Mutating an antibody Fv against a DUF1904 domain-containing protein

An arginine stood out from a helix of the target, a DUF1904 domain-containing protein, amid acidic side chains and small hydrophobic patches. In the starting model, the third CDR loops of both antibody chains met it. All structures and binding effects described here came from prediction, and none was measured at the bench.

Target sequence: MPFIRFKGFTGPQLEEVVPRITEQFALITNIPRERMKAERHDVQALTPSPASVEILMFQRDQEIHNRIASSMQAILEEADLPDVHIFFNILSPALYYKQGKPLTDYRLD

Starting Fv: VH: QVQLVQSGAEVKKPGASVKVSCKAFGYTTKHDRIHWVRQAPGQGLEWVGWINENRDRPNYAQKFQGRVTMTRDTSISTAYMELSRLRSDDTAVYYCARSPFVPPHFDIWGQGTMVTVSS VL: DIQMTQSPSSVSASVGDRVTIACRASESLFYFLNWYQQRPGKAPQLLIYAASKLESGVPSRFSGSGSGTDFTLTINSLQPEDFATYYCQQDLSKPKTFGGGTKLEIK

Here is the predicted structure of the unmutated complex.
């Protein structure tokens, strides 16, 4: 389910970091890597804005979110991209629909 | 098949410099990073630094900052490591190792170059 | 710098044995941990990356586990060619530090 949306990045930058980001994300969350939906969003900044990573997922323990963000920050810093804002947009399984049906039996493991 | 072949053994006096080469054979993208790792006799592995095309970024372990220079000549697929103001404790086998763009780990290593520093 | 501690420094085992090697980091690596094998007189070779993922061509008797600060390399059913020194290496930050090594000797 997770969507990882990259805003304010170039294609070459993401070719470098996305494989590592998705690998660590999958390991930290125990979600199969093939379920990660990494997307580059082309944005036109209307005010000075840092690049950002928006993560859409179901809520996990705070420590899991901290590990996702920390590992992602480390990857970005190694690629000389230290000024990136990372934030979570937490979804509810009851409001996430596949084929018209909500994902009401989701379990946080 | 990518293969890394390093220059031959060197014997140097304290205070001198050494330049080791690492030539890639086969296919190597310009985005691959070349790392340098050394191993003193009977000792473990020590990371020295890495180089890509963007030489403006700091790429050296702090211990070697100011004494090491890493360069790359992509026209001949060759990376170089130069270590100056040599000391006897710089005696080691120096390896080059490739880190592909993805995933970034040391998957191909050169055969090693012995550098001996003795008075 | 992230300090990497390996144990044991050496181990003797017989062909067919199961061997485990431990690696501890001074701070959390998440899963940024690699394992290398170095046979005598040879350059190191990558066995495992991302704590648990086998490099292509590595026999399945090798496995890696752990995250954060504590990691383990396991060799099931030891073979004569596994006689070597093994190194863990953190891949989180510069400098890319290595463990002190574990020498595996065959009885």
């Amino acid at each position: 389910m997770p969507f990882i949306r990259f805003k304010g990045f170039t294609g070459p930058q993401l070719e470098e970091v996305v494989p590592r980001i998705t690998e660590q994300f999958a390991l930290i969350t125990n979600i199969p890597r093939e379920r990660m939906k990494a997307e580059r969003h082309d944005v036109q900044a209307l005010t000075p804005s840092p690049a950002s990573v928006e993560i859409l997922m179901f809520q996990r323990d705070q420590e899991i979110h901290n590990r996702i963000a920390s590992s992602m920050q480390a990857i970005l810093e190694e690629a000389d991209l230290p000024d990136v804002h990372i934030f979570f947009n937490i979804l509810s399984p009851a409001l996430y629909y596949k084929q018209g049906k909500p994902l009401t039996d989701y379990r946080l493991d | 098949q990518v293969q890394l072949v390093q220059s031959g053994a060197e014997v140097k006096k304290p205070g001198a410099s050494v330049k080791v080469s690492c030539k890639a054979f086969g296919y190597t993208t310009k985005h691959d990073r070349i790392h340098w790792v050394r191993q003193a006799p009977g000792q473990g592995l020590e990371w020295v630094g890495w180089i890509n095309e963007n030489r403006d970024r700091p790429n050296y372990a702090q211990k070697f900052q100011g004494r090491v220079t890493m360069t790359r000549d992509t026209s001949i697929s060759t990376a170089y490591m130069e270590l100056s103001r040599l000391r006897s404790d710089d005696t080691a086998v120096y390896y080059c190792a490739r880190s592909p763009f993805v995933p970034p780990h040391f998957d191909i290593w050169g055969q090693g170059t012995m550098v001996t520093v003795s008075s | 710098d992230i300090q990497m501690t390996q144990s044991p420094s050496s181990v003797s085992a017989s062909v067919g044995d199961r061997v485990t090697i431990a690696c501890r980091a001074s701070e959390s690596l998440f899963y940024f941990l690699n394992w290398y094998q170095q046979r005598p007189g040879k350059a190191p070779q990558l066995l495992i990356y991302a704590a648990s993922k086998l490099e292509s061509g590595v026999p399945s008797r090798f496995s890696g586990s752990g995250s954060g600060t504590d990691f383990t390399l396991t060799i099931n059913s030891l073979q004569p060619e596994d006689f070597a020194t093994y190194y863990c290496q953190q891949d989180l930050s510069k400098p890319k530090t290595f463990g002190g090594g574990t020498k595996l000797e065959i009885k």

Numbering runs sequentially along each chain, without an antibody scheme, and the target arginine was R20. A script chose the mutations and applied them to the running best, initially the starting Fv.

The first mutant combined heavy-chain V102I with light-chain Y31I. The valine had rested on target P19, while the tyrosine lay against target L27 and I28 and hydrogen-bonded through its backbone to Q24. Predicted affinity was far lower. The Fv could not be placed reliably, leaving no new contacts to interpret.

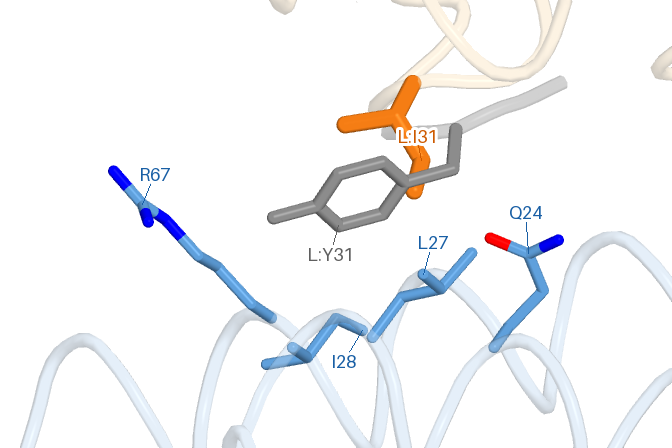
Light-chain Y31I is shown with the old side chain gray, the new one orange, and target Q24, L27, I28 and R67 blue. Here and below, any dashes link polar atoms that lie close in one sampled model; the text counts only contacts that most of the models share.

Light-chain Y31I was next paired with heavy-chain F101R, replacing a ring that lay against target E15 and E16. The modelled interface deteriorated sharply, again without a dependable pose. Suspicion fell on the shared loss of tyrosine, although neither mutant isolated it.

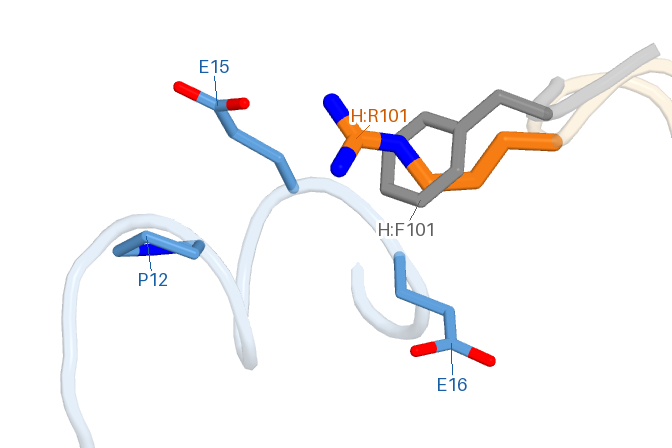
Heavy-chain F101R is overlaid on the earlier design's pose beside target P12, E15 and E16.

Light-chain Y31N and F32M changed that tyrosine and its neighbour, a phenylalanine touching target R20, Q24 and I75. Predicted affinity was lower, and the docking was uncertain. A small polar asparagine would plausibly cover target L27 and I28 poorly.

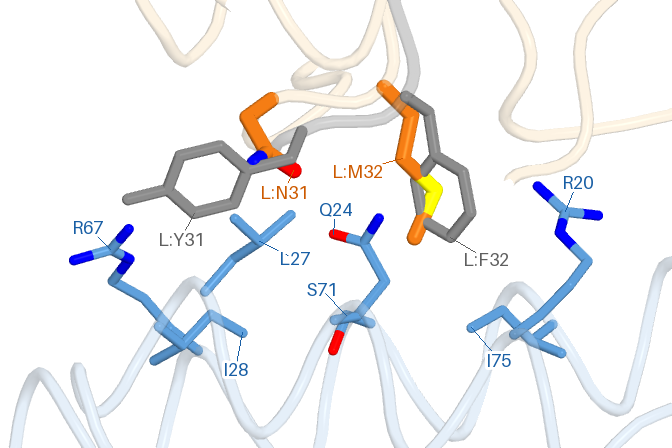
Light-chain Y31N and F32M appear with target R20, Q24, L27, I28 and I75.

Light-chain F30W and Y31R enlarged the ring on target S70 and S71 and put a charge in the tyrosine's place. Predicted affinity fell a long way, and no trustworthy pose emerged. Arginine may have suited the hydrophobic patch badly, or tryptophan may have been too bulky.

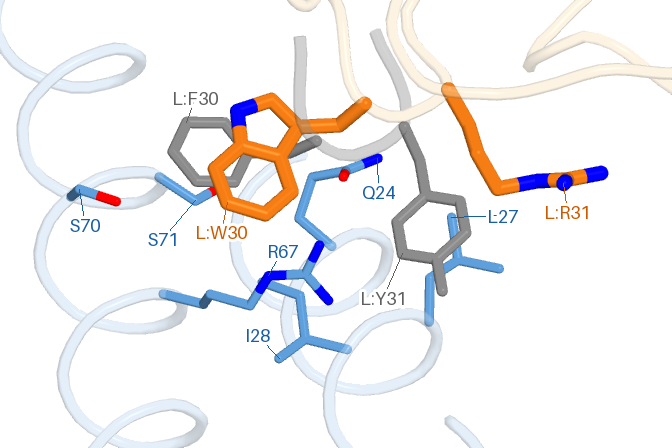
Light-chain F30W and Y31R appear with target L27, I28, S70 and S71.

Heavy-chain F101R and light-chain F32M then came together, replacing the rings on target E15 and E16 and on target R20, Q24 and I75. The modelled interface improved greatly, and this became the running best. The arginine lay along target E15 and hydrogen-bonded to its backbone, the methionine touched target Q24, S71 and I75, and light-chain K94 gained a salt bridge to target D80. A cation probably suited the acidic patch, and a flexible side chain the helical surface, though their shares could not be separated. Their earlier losses now pointed toward the accompanying light-chain Y31 mutations.

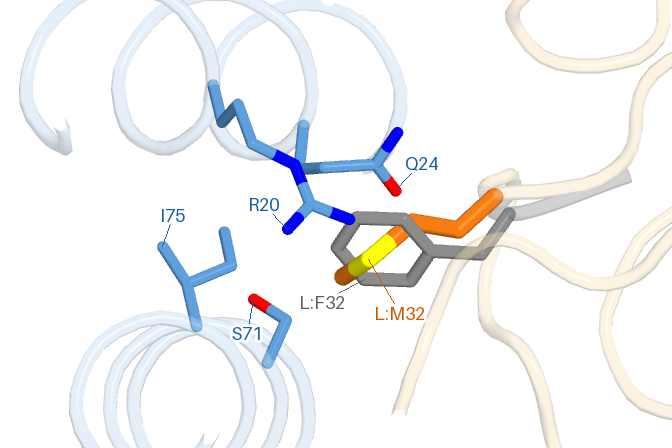
Light-chain F32M is shown among target R20, Q24, S71 and I75.

On that background, light-chain M32Y and D91E altered the new methionine and an aspartate whose backbone hydrogen-bonded to target R20. Predicted affinity was much lower, with no reliable placement. Both side chains grew, so crowding near that arginine was one possible cause.

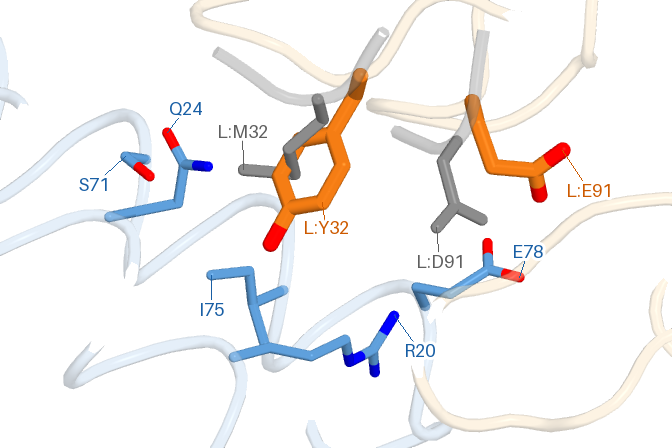
Light-chain M32Y and D91E appear with target R20, Q24, I75 and E78.

Heavy-chain H31Y changed a histidine with no steady target contact, and light-chain L92F a leucine resting on target A74. The modelled interface deteriorated badly. The tyrosine only grazed target E15, the phenylalanine stayed on A74, and light-chain M32 and D91 gained contacts with target R20. These contacts did not explain the loss.

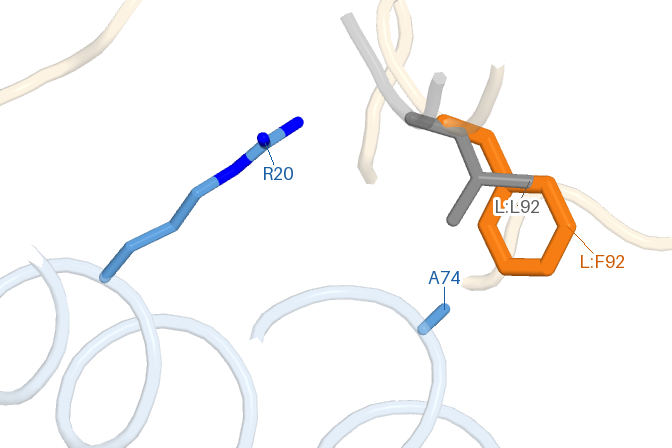
Light-chain L92F is shown beside target R20 and A74.

Light-chain F30D and K94I replaced the ring on target S70 and S71 and the lysine that touched target E78 and paired with D80. Predicted affinity was lower. The aspartate met target I28 and formed a salt bridge with R67, while the isoleucine made no lasting contact and heavy-chain R57 took up target D80. The new charge pairs apparently did not repay what was removed.

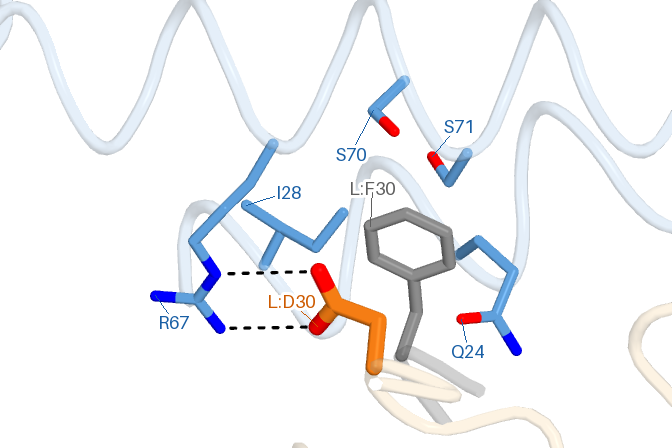
Light-chain F30D is shown with target I28, R67, S70 and S71.

Heavy-chain V102Y and P104W enlarged residues lying on target P19 and R20, respectively. Predicted affinity was essentially unchanged, and the running best stayed. The tyrosine touched target P19 and R33 and hydrogen-bonded to target E23 and R33, while the tryptophan spread over target E16, P19 and R20. The cost of burying polar groups or losing proline's rigidity may have offset the extra contact.

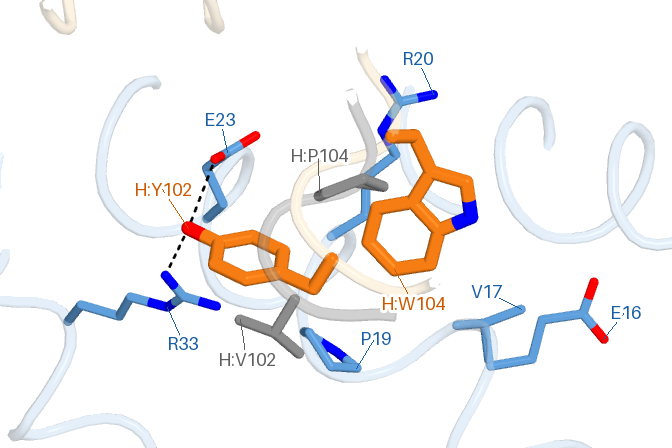
Heavy-chain V102Y and P104W appear with target E16, P19, R20, E23 and R33.

Light-chain F30Y and Y31N added a hydroxyl to the ring on target S70 and S71 and removed the ring on L27 and I28. The modelled interface deteriorated severely, leaving the pose uncertain. Lost hydrophobic cover was again a reasonable suspect.

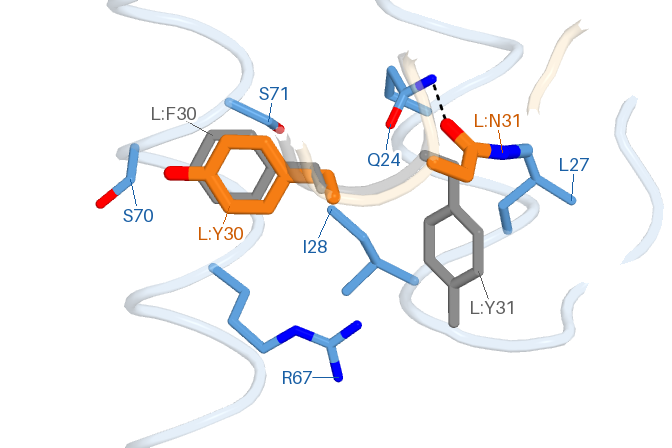
Light-chain F30Y and Y31N appear with target L27, I28, S70 and S71.

Light-chain M32W and S93G replaced the methionine against target Q24, S71 and I75 and a serine that just brushed target E78. Predicted affinity was far lower, and no convincing complex formed. Tryptophan may have overfilled the space, though glycine could also have loosened its loop.

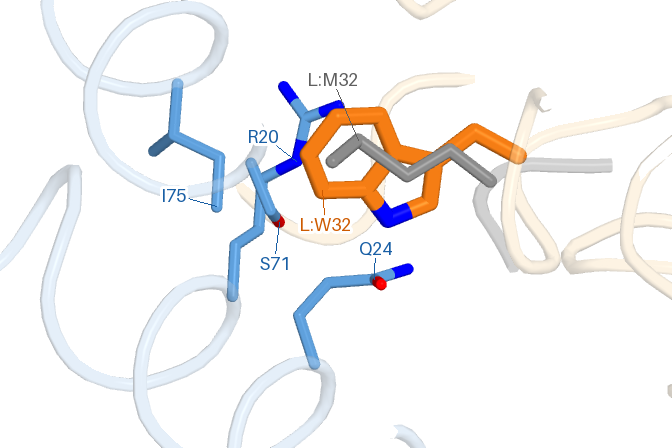
Light-chain M32W is shown among target R20, Q24, S71 and I75.

Heavy-chain R33N removed an arginine that bridged target E16 and E78, while light-chain Y31F took the hydroxyl off the ring on target L27 and I28. Predicted affinity dropped. The phenylalanine kept the tyrosine's contacts, including the backbone hydrogen bond, but the asparagine found no steady partner, and light-chain K94 switched its salt bridge from target D80 to E78. The missing arginine seemed the likelier cause.

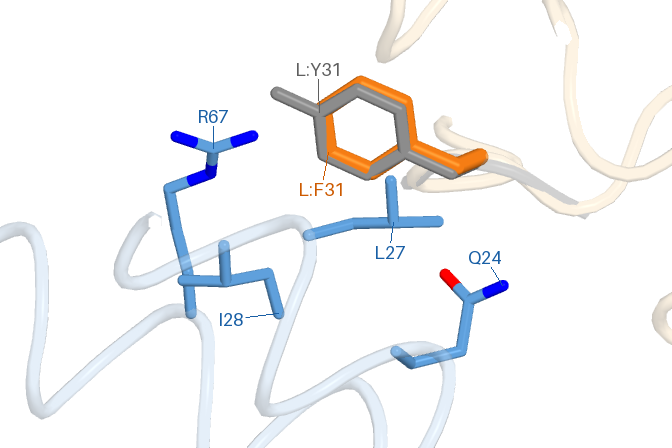
Light-chain Y31F is shown with target Q24, L27, I28 and R67.

Light-chain F30V and K53R changed the ring on target S70 and S71 and a lysine near the like charge of target R33. The modelled interface deteriorated. The valine touched target I28 and S71, and the arginine reached target L27. Light-chain Y49 also met target E23, and light-chain D91 paired with target R20 while nearing E78. Losing the ring may have outweighed the additions.

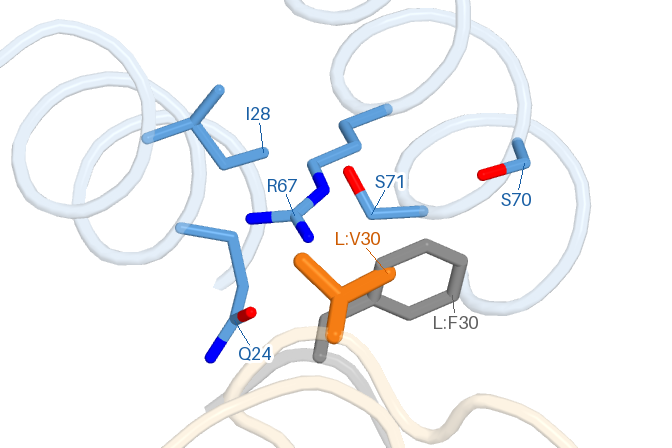
Light-chain F30V is shown with target I28, S70 and S71.

Light-chain F30V was also combined with heavy-chain R33Y, at the arginine between target E16 and E78. Predicted affinity was lower here too. The valine sat as before, and the tyrosine touched and hydrogen-bonded to target E16. A neutral ring probably could not replace the salt bridges, though the valine may have shared the blame.

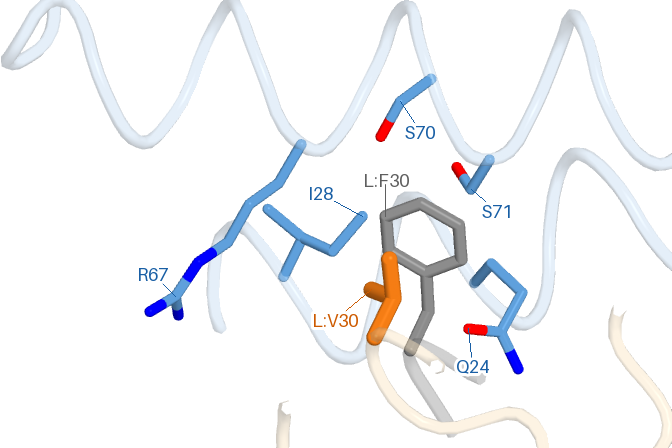
Light-chain F30V appears beside target Q24, I28, R67, S70 and S71.

Light-chain K53G and L92I removed the lysine near target R33 and reshaped the leucine on target A74. Predicted affinity was higher, making this the running best. The glycine had no persistent contact, the isoleucine remained on target A74, and light-chain D91 came near the like charge of target E78. Relief of the lysine's repulsion or a better aliphatic fit could have accounted for the gain.

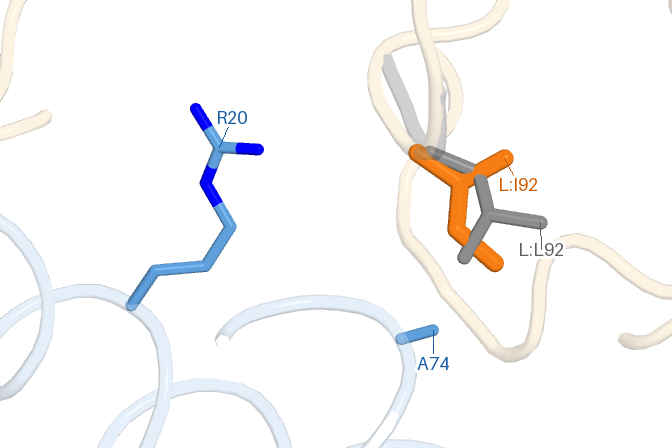
Light-chain L92I is shown beside target R20 and A74.

Heavy-chain N52Y changed an asparagine at the fringe of target E16, and light-chain D91S changed the aspartate near target E78, which now held target R20 by both a salt bridge and a backbone hydrogen bond. The modelled interface deteriorated steeply, with no dependable pose. Removing that arginine's counter-charge was a plausible cause, but the tyrosine could not be cleared.

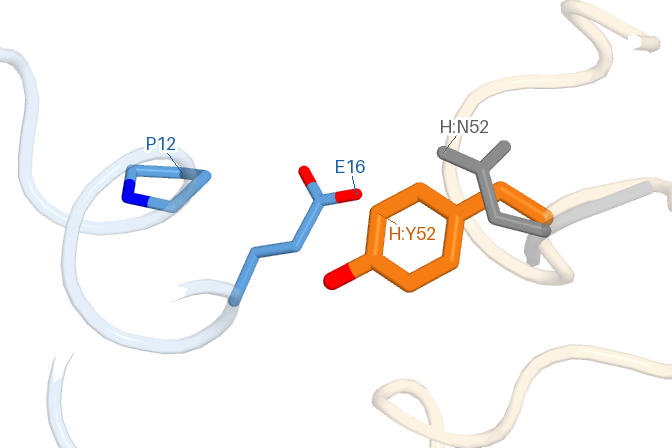
Heavy-chain N52Y is overlaid on the earlier design's pose beside target P12 and E16.

Heavy-chain N52Y was then paired with light-chain I92F, at the isoleucine on target A74. Predicted affinity came out far lower. The tyrosine lay against target E16 and hydrogen-bonded to it, and the phenylalanine still touched A74, but light-chain K94 lost target E78 and D80. Both mutants with phenylalanine at light-chain 92 had fared badly, suggesting that a ring fitted poorly, although it was never tested alone.

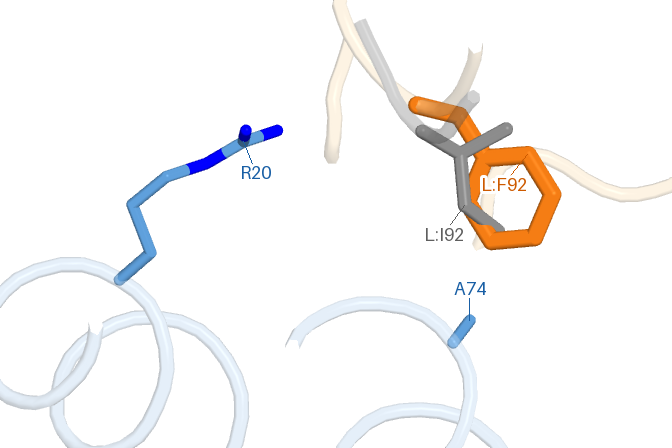
Light-chain I92F is shown beside target R20 and A74.

The best design overall carried heavy-chain F101R and light-chain F32M, K53G and L92I. Its interface was confidently modelled, and its predicted affinity was far higher than at the start.

Final Fv: VH: QVQLVQSGAEVKKPGASVKVSCKAFGYTTKHDRIHWVRQAPGQGLEWVGWINENRDRPNYAQKFQGRVTMTRDTSISTAYMELSRLRSDDTAVYYCARSPRVPPHFDIWGQGTMVTVSS VL: DIQMTQSPSSVSASVGDRVTIACRASESLFYMLNWYQQRPGKAPQLLIYAASGLESGVPSRFSGSGSGTDFTLTINSLQPEDFATYYCQQDISKPKTFGGGTKLEIK

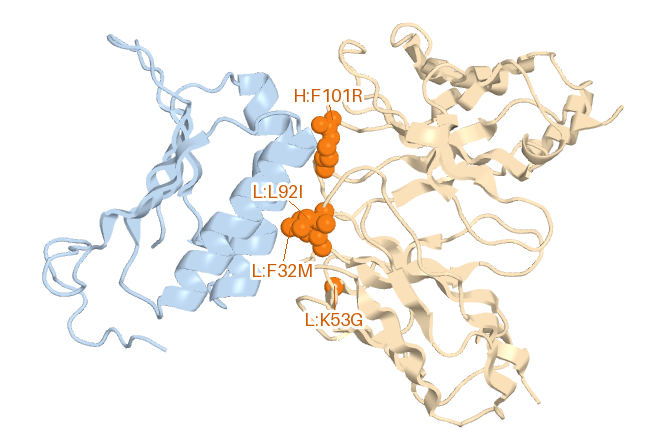
The whole final complex is shown with the target pale blue, the Fv pale orange and the mutated side chains as orange spheres.

The predictions favored positive side chains facing this target's acids. In the final model, heavy-chain R33 bridged target E16 and E78, heavy-chain R101 lay on target E16, heavy-chain R57 and light-chain K94 paired with target D80, and light-chain K96 paired with target E78. Amid these, light-chain D91 supplied the counter-charge for target R20.

For packing, they favored aromatic rings at light-chain 30, over target S70 and S71, and light-chain 31, over target L27 and I28. They also preferred a flexible methionine at light-chain 32, an aliphatic residue at light-chain 92 and possibly no positive charge at light-chain 53. Small residues sufficed at heavy-chain 102 and 104. With the caveat that mutations always came in pairs, the changes to avoid were losing either light-chain ring, adding bulky aromatics at light-chain 32 or 92 or heavy-chain 52, and neutralizing heavy-chain R33 or light-chain D91 or K94.